Mutational analysis of a nanobody designed against S-adenosylmethionine decarboxylase

The target is S-adenosylmethionine decarboxylase from Bacteroidota.

Target sequence: MSNIYKEGLHILATLKEVAMDKLSTYESFALLIQALITAHDLKDLGSVFHNFEGGGFTAVVCLSESHISIHTWPEYALLNMDIYLSNFSRVNDAVVEQLFAALQDYFGGVVHDLVKVKR

Starting nanobody, numbered sequentially along the chain: EVQLVESGGGLVQAGGFLRLSCELRGSTFSRFAMAWFRQAPGKEREFVAGMNSDGDYAEFVKGRFTISRDNAKSTVYLQMSSLKPEDTAIYFCARGVTPRITSPEAQYFYWGRGTQVTVSS

The predicted pose of the binder on its target:
Amino acid sequence: MSNIYKEGLHILATLKEVAMDKLSTYESFALLIQALITAHDLKDLGSVFHNFEGGGFTAVVCLSESHISIHTWPEYALLNMDIYLSNFSRVNDAVVEQLFAALQDYFGGVVHDLVKVKR
Amino acid sequence: EVQLVESGGGLVQAGGFLRLSCELRGSTFSRFAMAWFRQAPGKEREFVAGMNSDGDYAEFVKGRFTISRDNAKSTVYLQMSSLKPEDTAIYFCARGVTPRITSPEAQYFYWGRGTQVTVSS
């Protein structure tokens, strides 16, 4: 059987009505990300975390099996998130769902503009 | 906000019984593993019992401590029987970041404040 590309699960979402302390700086979020990477046997190939002056942060976590990204907007009490894992070496669809659930619980708020696609 | 609220600790005579409760607030109970840990004075925190999101469980103090849950109340319980002075510790409720039970405390991101259990001889 030939090498057939298996589409991965990509979740895009906005969380609204998120508390300021969760949106302002990345340090606590980075600890959660490390716990999730370990718990799911993911491999961090490099991550960028940046706190903006005046509050808010951006984060991109490059994984061997794709990525996680978070961009917060405290002035609007919201964040945008992006979770994508490939299905090349193993099936990760459940892991993507579990990562989303864990991030949603960490940030709180109300889920908005939720999109799930296979690509 | 995810919150874990323990209750039910106290002073009890050796051979006695105690039921600890841990209420999960601000989150869905069914997507994450729940665990009890304990820390005796001068000791490291150790795994006592855990329950995965499917209801399967593991117990370290076999025969004496039983974990259970009430999904409607978002509450997990630790039923303690035949208590001994060496069970004296602060008991902590913890929630993982995945649905699966593990024993290492590093796998649990959310923690309650703990409840003191003291067993007198």

All structures and effects on binding are computed from a model's assessment of the interface, and none is measured.

(1) Ser27Thr and Ser30Asp alter CDR1 of the starting nanobody, which has no reliable placement on the target and thus no assignable contacts. The variant is disfavored by the calculation. It also lacks a defined placement, so contacts cannot explain the difference, and the starting sequence remains the working design.

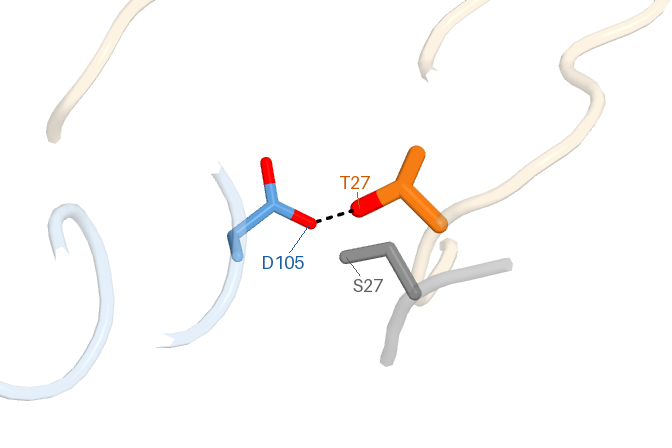
Ser27Thr near target Asp105, with the old side chain in gray, the new one in orange and the target in blue. Here and below, any dashes link polar atoms that lie close in one sampled model; a bond that most other predictions lack is treated as absent in the text.

(2) Ile101Val and Gln107Ala shorten two CDR3 side chains, neither with an assignable contact. The pair is predicted to strengthen binding greatly and is carried forward. The nanobody now adopts a defined position, with Ala107 against target Thr38 and Ala39 and Val101 making no consistent contact. Alanine may let the loop approach this helix more closely than glutamine does, although the two mutations are not tested separately.

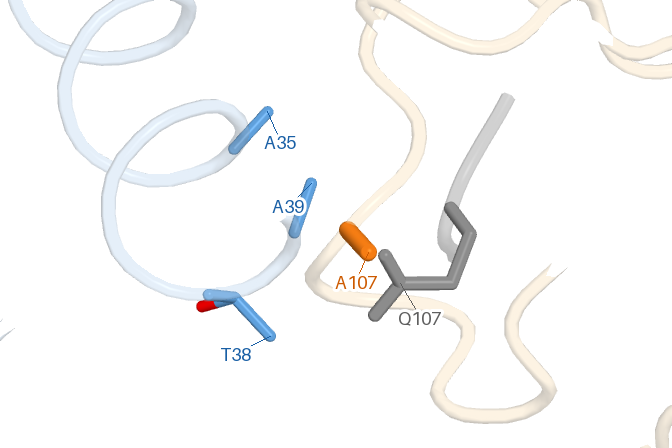
Gln107Ala beside target Ala35, Thr38 and Ala39.

(3) Gly96Ala adds a methyl group at a CDR3 position with no stable target contact. The calculation favors this variant, which becomes the working design. Ala96 gains no contact, so the benefit may be indirect, perhaps a restriction of the loop's flexibility.

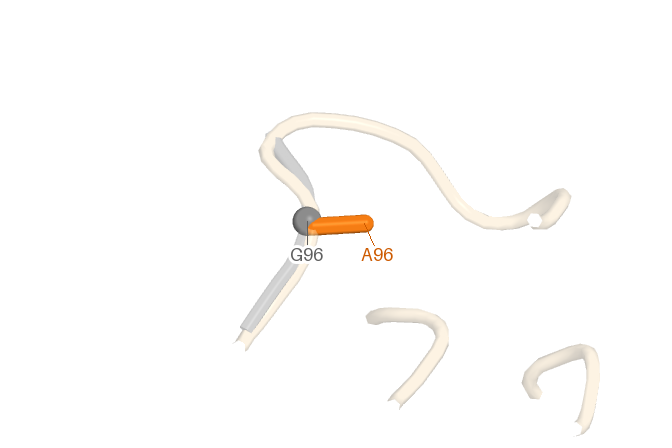
Gly96Ala, with no target residue close enough to be drawn.

(4) Arg31Thr and Phe32Ser in CDR1 accompany Tyr110His in CDR3. Phe32 rests on target Ala102 and Asp105, Arg31 grazes target Ala101 and Asp105, and Tyr110 grazes target Leu32, Asp105 and Tyr106. Predicted binding is much weaker, and the variant cannot be placed reliably. Loss of the Phe32 ring, the firmest contact of the three, is a plausible but unisolated cause.

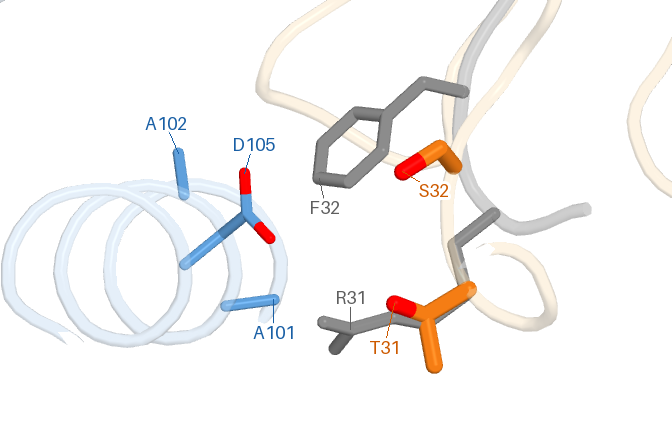
Phe32Ser and Arg31Thr with target Ala101, Ala102 and Asp105.

(5) Ala107Phe and Phe109Tyr modify CDR3, where Ala107 meets target Thr38 and Ala39 and Phe109 lies against target Leu31, Leu32 and Tyr106. The calculation strongly disfavors the combination, and the defined binding mode disappears. A ring at position 107 may crowd the helix, though this variant alone cannot exclude an effect of the new hydroxyl.

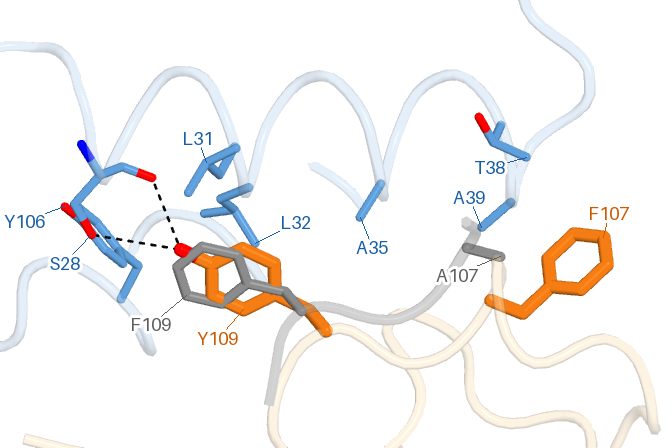
Phe109Tyr and Ala107Phe with target Leu31, Leu32, Thr38, Ala39 and Tyr106.

(6) Thr98Ser, Thr102Ser and Phe109Tyr are combined in CDR3. Thr98 contacts target His40, Thr102 has no consistent partner, and Phe109 occupies the hydrophobic patch of target Leu31, Leu32 and Tyr106. The variant is predicted to strengthen binding and becomes the working design. Ser98 and Tyr109 keep their predecessors' partners, while Ser102 lightly touches target Ala39. These small differences do not identify the source of the gain, but the tolerance of Tyr109 points to Phe107 as the likelier problem in variant 5.

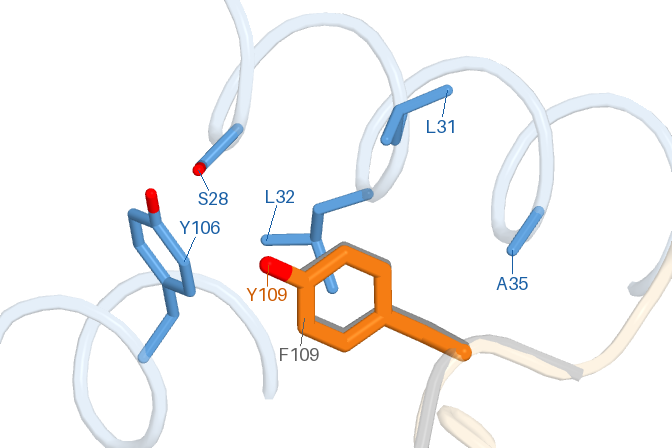
Phe109Tyr among target Ser28, Leu31, Leu32, Ala35 and Tyr106.

(7) Ser27Glu, Ser98Asp and Ser102Arg replace three serines with charged residues. Ser27 hydrogen-bonds to target Asp105, Ser98 sits against target His40, and Ser102 brushes target Ala39. The set is strongly disfavored by the calculation, with no dependable complex. Glu27 could be repelled by target Asp105, and either CDR3 charge may also contribute.

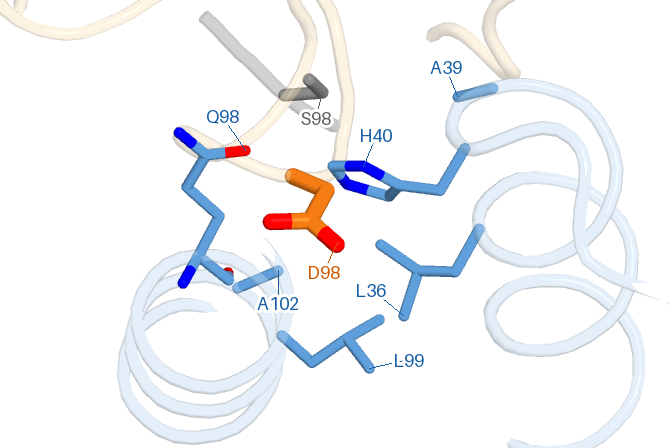
Ser98Asp, overlaid on the earlier design's pose, near target Leu36, Ala39, His40 and Leu99.

(8) Ser98Ala, Tyr108Phe and Tyr109Arg alter the contact with target His40, a marginal contact with target Ala35, and the packing against target Leu31, Leu32 and Tyr106, respectively. Binding is predicted to weaken sharply, and the nanobody's position becomes uncertain. Charged arginine probably suits the hydrophobic patch poorly, although its effect is not isolated.

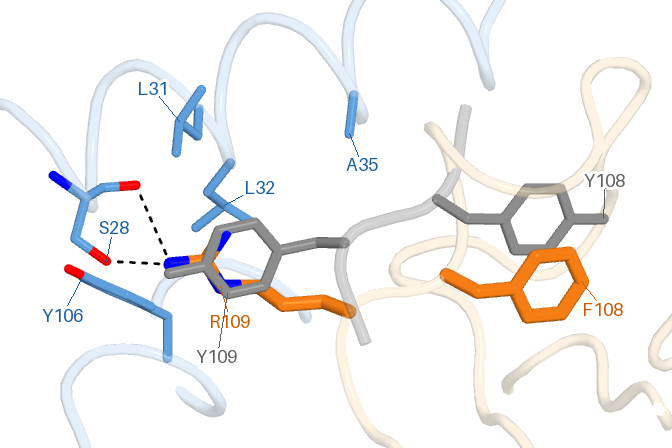
Tyr109Arg and Tyr108Phe with target Leu31, Leu32, Ala35 and Tyr106.

(9) Arg100Leu, Ala106Leu and Tyr109Leu place three leucines in CDR3. Arg100 skims target Ala39, His40, Asp41, Val95 and Gln98, Ala106 skims target Gln34, Ala35 and Thr38, and Tyr109 covers the hydrophobic patch. The calculation strongly disfavors the variant. Leu100 has no stable contact, Leu106 packs against target Thr38, and Leu109 retains target Leu31 and Leu32 but loses target Tyr106. Binder Phe32 also loses its packing with target Ala102. Spanning the patch may require an aromatic ring, though all three mutations could contribute.

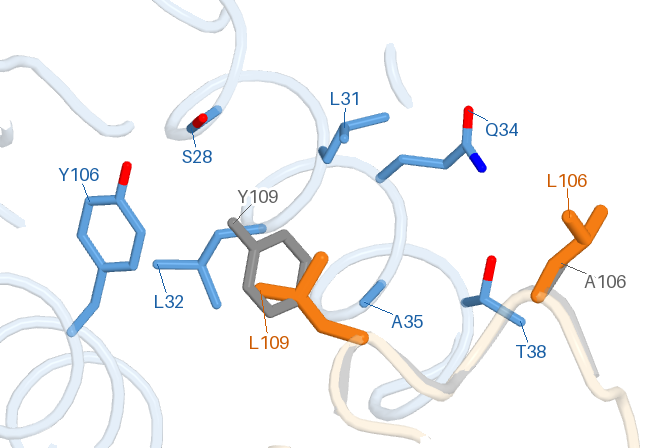
Tyr109Leu and Ala106Leu with target Leu31, Leu32, Thr38 and Tyr106.

(10) Val97Gly removes a CDR3 side chain nestled against target Leu32, Ala35 and Leu36, and Ser98Thr restores threonine beside target His40. A large loss of binding is predicted, and no reliable placement remains. Because earlier working designs accommodate Thr98, the missing hydrophobic packing of Val97 is the more probable cause.

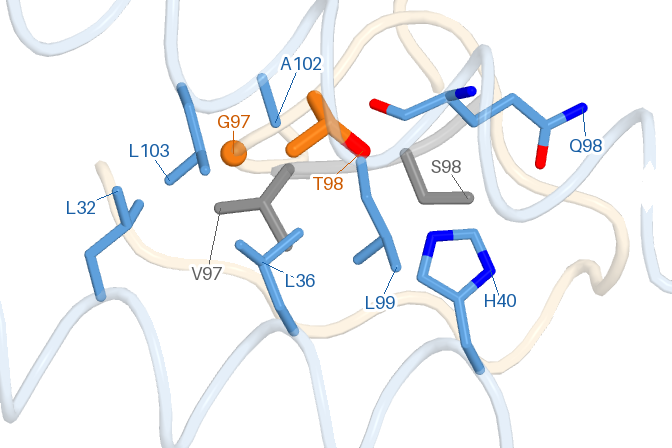
Val97Gly and Ser98Thr, overlaid on the earlier design's pose, near target Leu32, Leu36 and His40.

(11) Phe32Leu replaces the CDR1 ring that lies on target Ala102 and Asp105. This single mutation is predicted to weaken binding greatly. The leucine makes no persistent contact, suggesting that this helical surface needs the reach and flat face of the ring as well as its hydrophobicity.

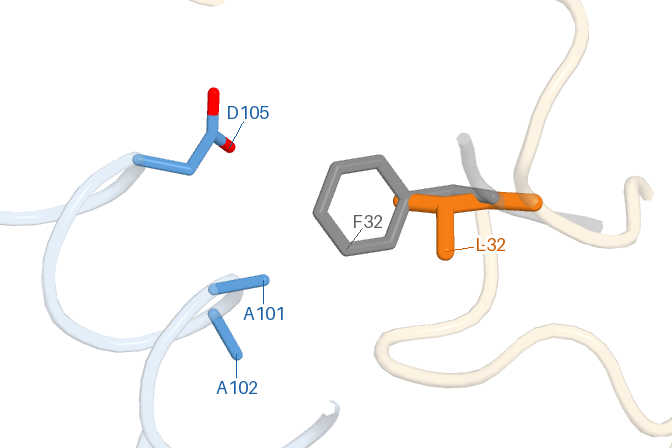
Phe32Leu beside target Ala101, Ala102 and Asp105.

(12) Ala107Val enlarges the side chain facing target Thr38 and Ala39. It is strongly disfavored by the calculation. Val107 keeps both partners, and binder Tyr109 even gains a hydrogen bond to the backbone of target Ser28, so the contacts alone do not explain the result. Together with the glutamine and phenylalanine cases, it suggests room for little more than a methyl group.

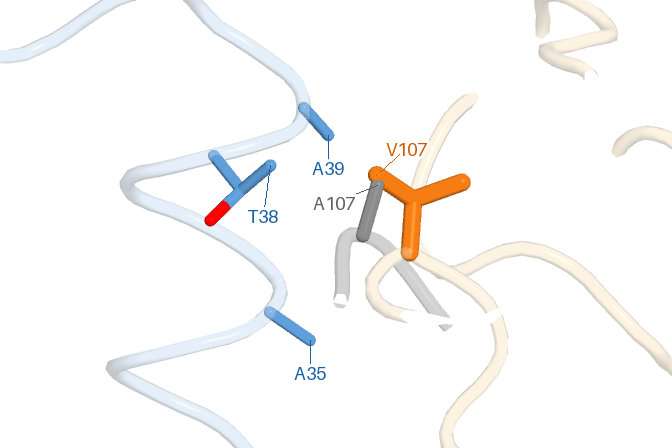
Ala107Val beside target Ala35, Thr38 and Ala39.

(13) Pro99Val, Pro104His and Tyr110Ser change CDR3, where Pro99 packs against target Gln98, Pro104 grazes target Thr38, and Tyr110 grazes target Leu32, Asp105 and Tyr106. Predicted binding falls steeply, leaving no well-defined complex. Removing two prolines may loosen the loop, but the individual effects are unresolved.

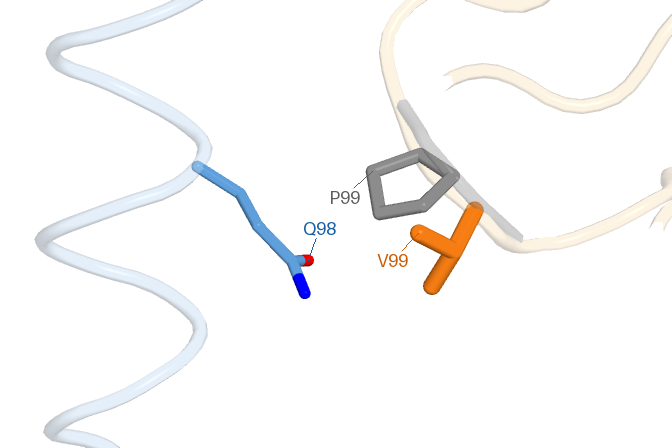
Pro99Val beside target Gln98.

(14) Arg95Tyr and Tyr108Ile replace, respectively, a CDR3 residue salt-bridged to target Asp105 and one in slight contact with target Ala35. The calculation strongly disfavors the pair and finds no dependable placement. Neutral tyrosine cannot preserve the charge pairing, a likely explanation, although Ile108 may share responsibility.

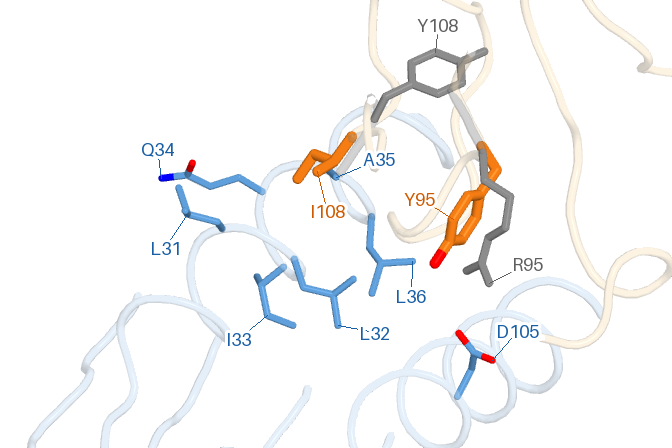
Tyr108Ile and Arg95Tyr, overlaid on the earlier design's pose, near target Leu32, Ala35 and Asp105.

(15) Val97Leu, Pro99Thr and Tyr108Asp are introduced together. Val97 sits against target Leu32, Ala35 and Leu36, Pro99 meets target Gln98, and Tyr108 brushes target Ala35. The variant is predicted to bind far more weakly, and its orientation is uncertain. Crowding at position 97, a looser backbone and a charge near nonpolar surface are all possible causes.

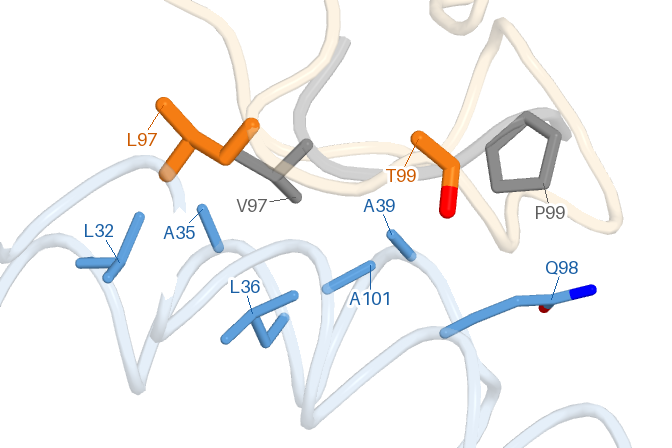
Val97Leu and Pro99Thr, overlaid on the earlier design's pose, near target Leu32, Ala35, Leu36 and Gln98.

(16) Ser102Tyr puts a ring at a CDR3 position that only just reaches target Ala39. The mutation is strongly disfavored by the calculation. Tyr102 has no stable contact, but neither does the tolerated Thr102, so lost contact is an insufficient explanation. The bulk may instead disturb the loop's conformation.

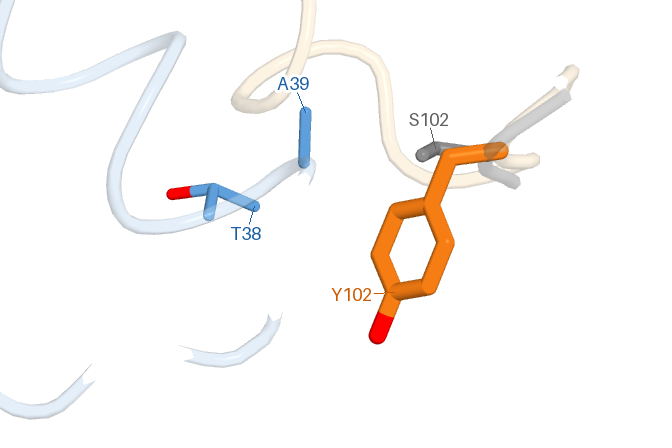
Ser102Tyr near target Thr38 and Ala39.

(17) Ser98Asp and Ser102Asn replace the serine against target His40 and the one grazing target Ala39. Together they are predicted to weaken binding greatly, and the nanobody has no reliable placement. Asp98 also appears in variant 7, suggesting that a carboxylate fits poorly there, but position 102 changes in both cases.

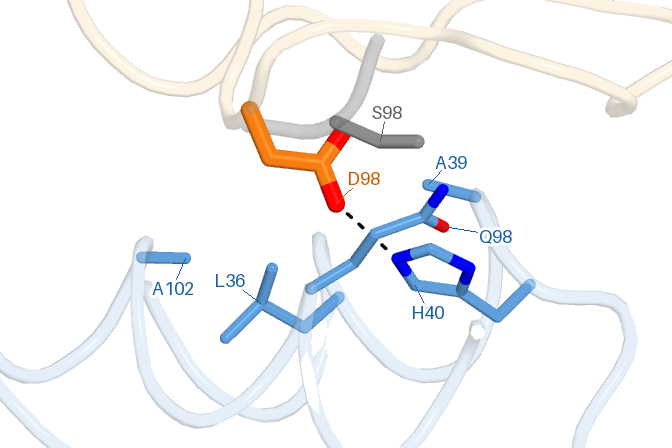
Ser98Asp near target Leu36, Ala39, His40, Gln98 and Ala102.

The best design overall is variant 6, which carries Gly96Ala, Thr98Ser, Ile101Val, Thr102Ser, Gln107Ala and Phe109Tyr. Its interface is modelled with confidence, and its predicted binding is far stronger than that of the starting nanobody.

Final sequence: EVQLVESGGGLVQAGGFLRLSCELRGSTFSRFAMAWFRQAPGKEREFVAGMNSDGDYAEFVKGRFTISRDNAKSTVYLQMSSLKPEDTAIYFCARAVSPRVSSPEAAYYYWGRGTQVTVSS

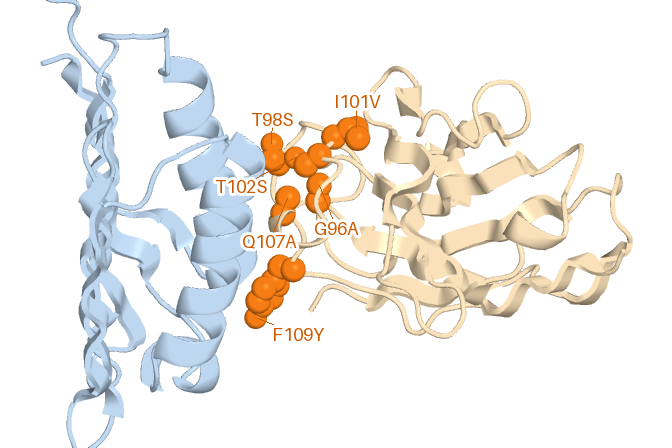
The final complex, with the target in pale blue, the nanobody in pale orange and side chains that differ from the start as orange spheres.

The predictions favor a binder whose CDR3 fits closely against the target's helices. Val97 supplies compact hydrophobic packing against target Leu32, Ala35 and Leu36, an aromatic residue at 109 spans target Leu31, Leu32 and Tyr106, and a small alanine at 107 meets target Thr38 and Ala39. Serine or threonine at 98 lies against target His40, and Pro99 against target Gln98. In CDR1, the Phe32 ring covers target Ala102 and Asp105. That aspartate also accepts a hydrogen bond from binder Ser27 and forms a salt bridge with binder Arg95. Framework Glu1 pairs with target Lys22, a contact no variant tests.

Single mutations give the clearest guidance: the calculation prefers alanine to glycine at binder position 96 and disfavors leucine at 32, valine at 107 and tyrosine at 102. With less certainty, the combined variants argue against acidic residues at 27 or 98, nonaromatic residues at 109, and replacing Arg95, Val97 or the CDR3 prolines.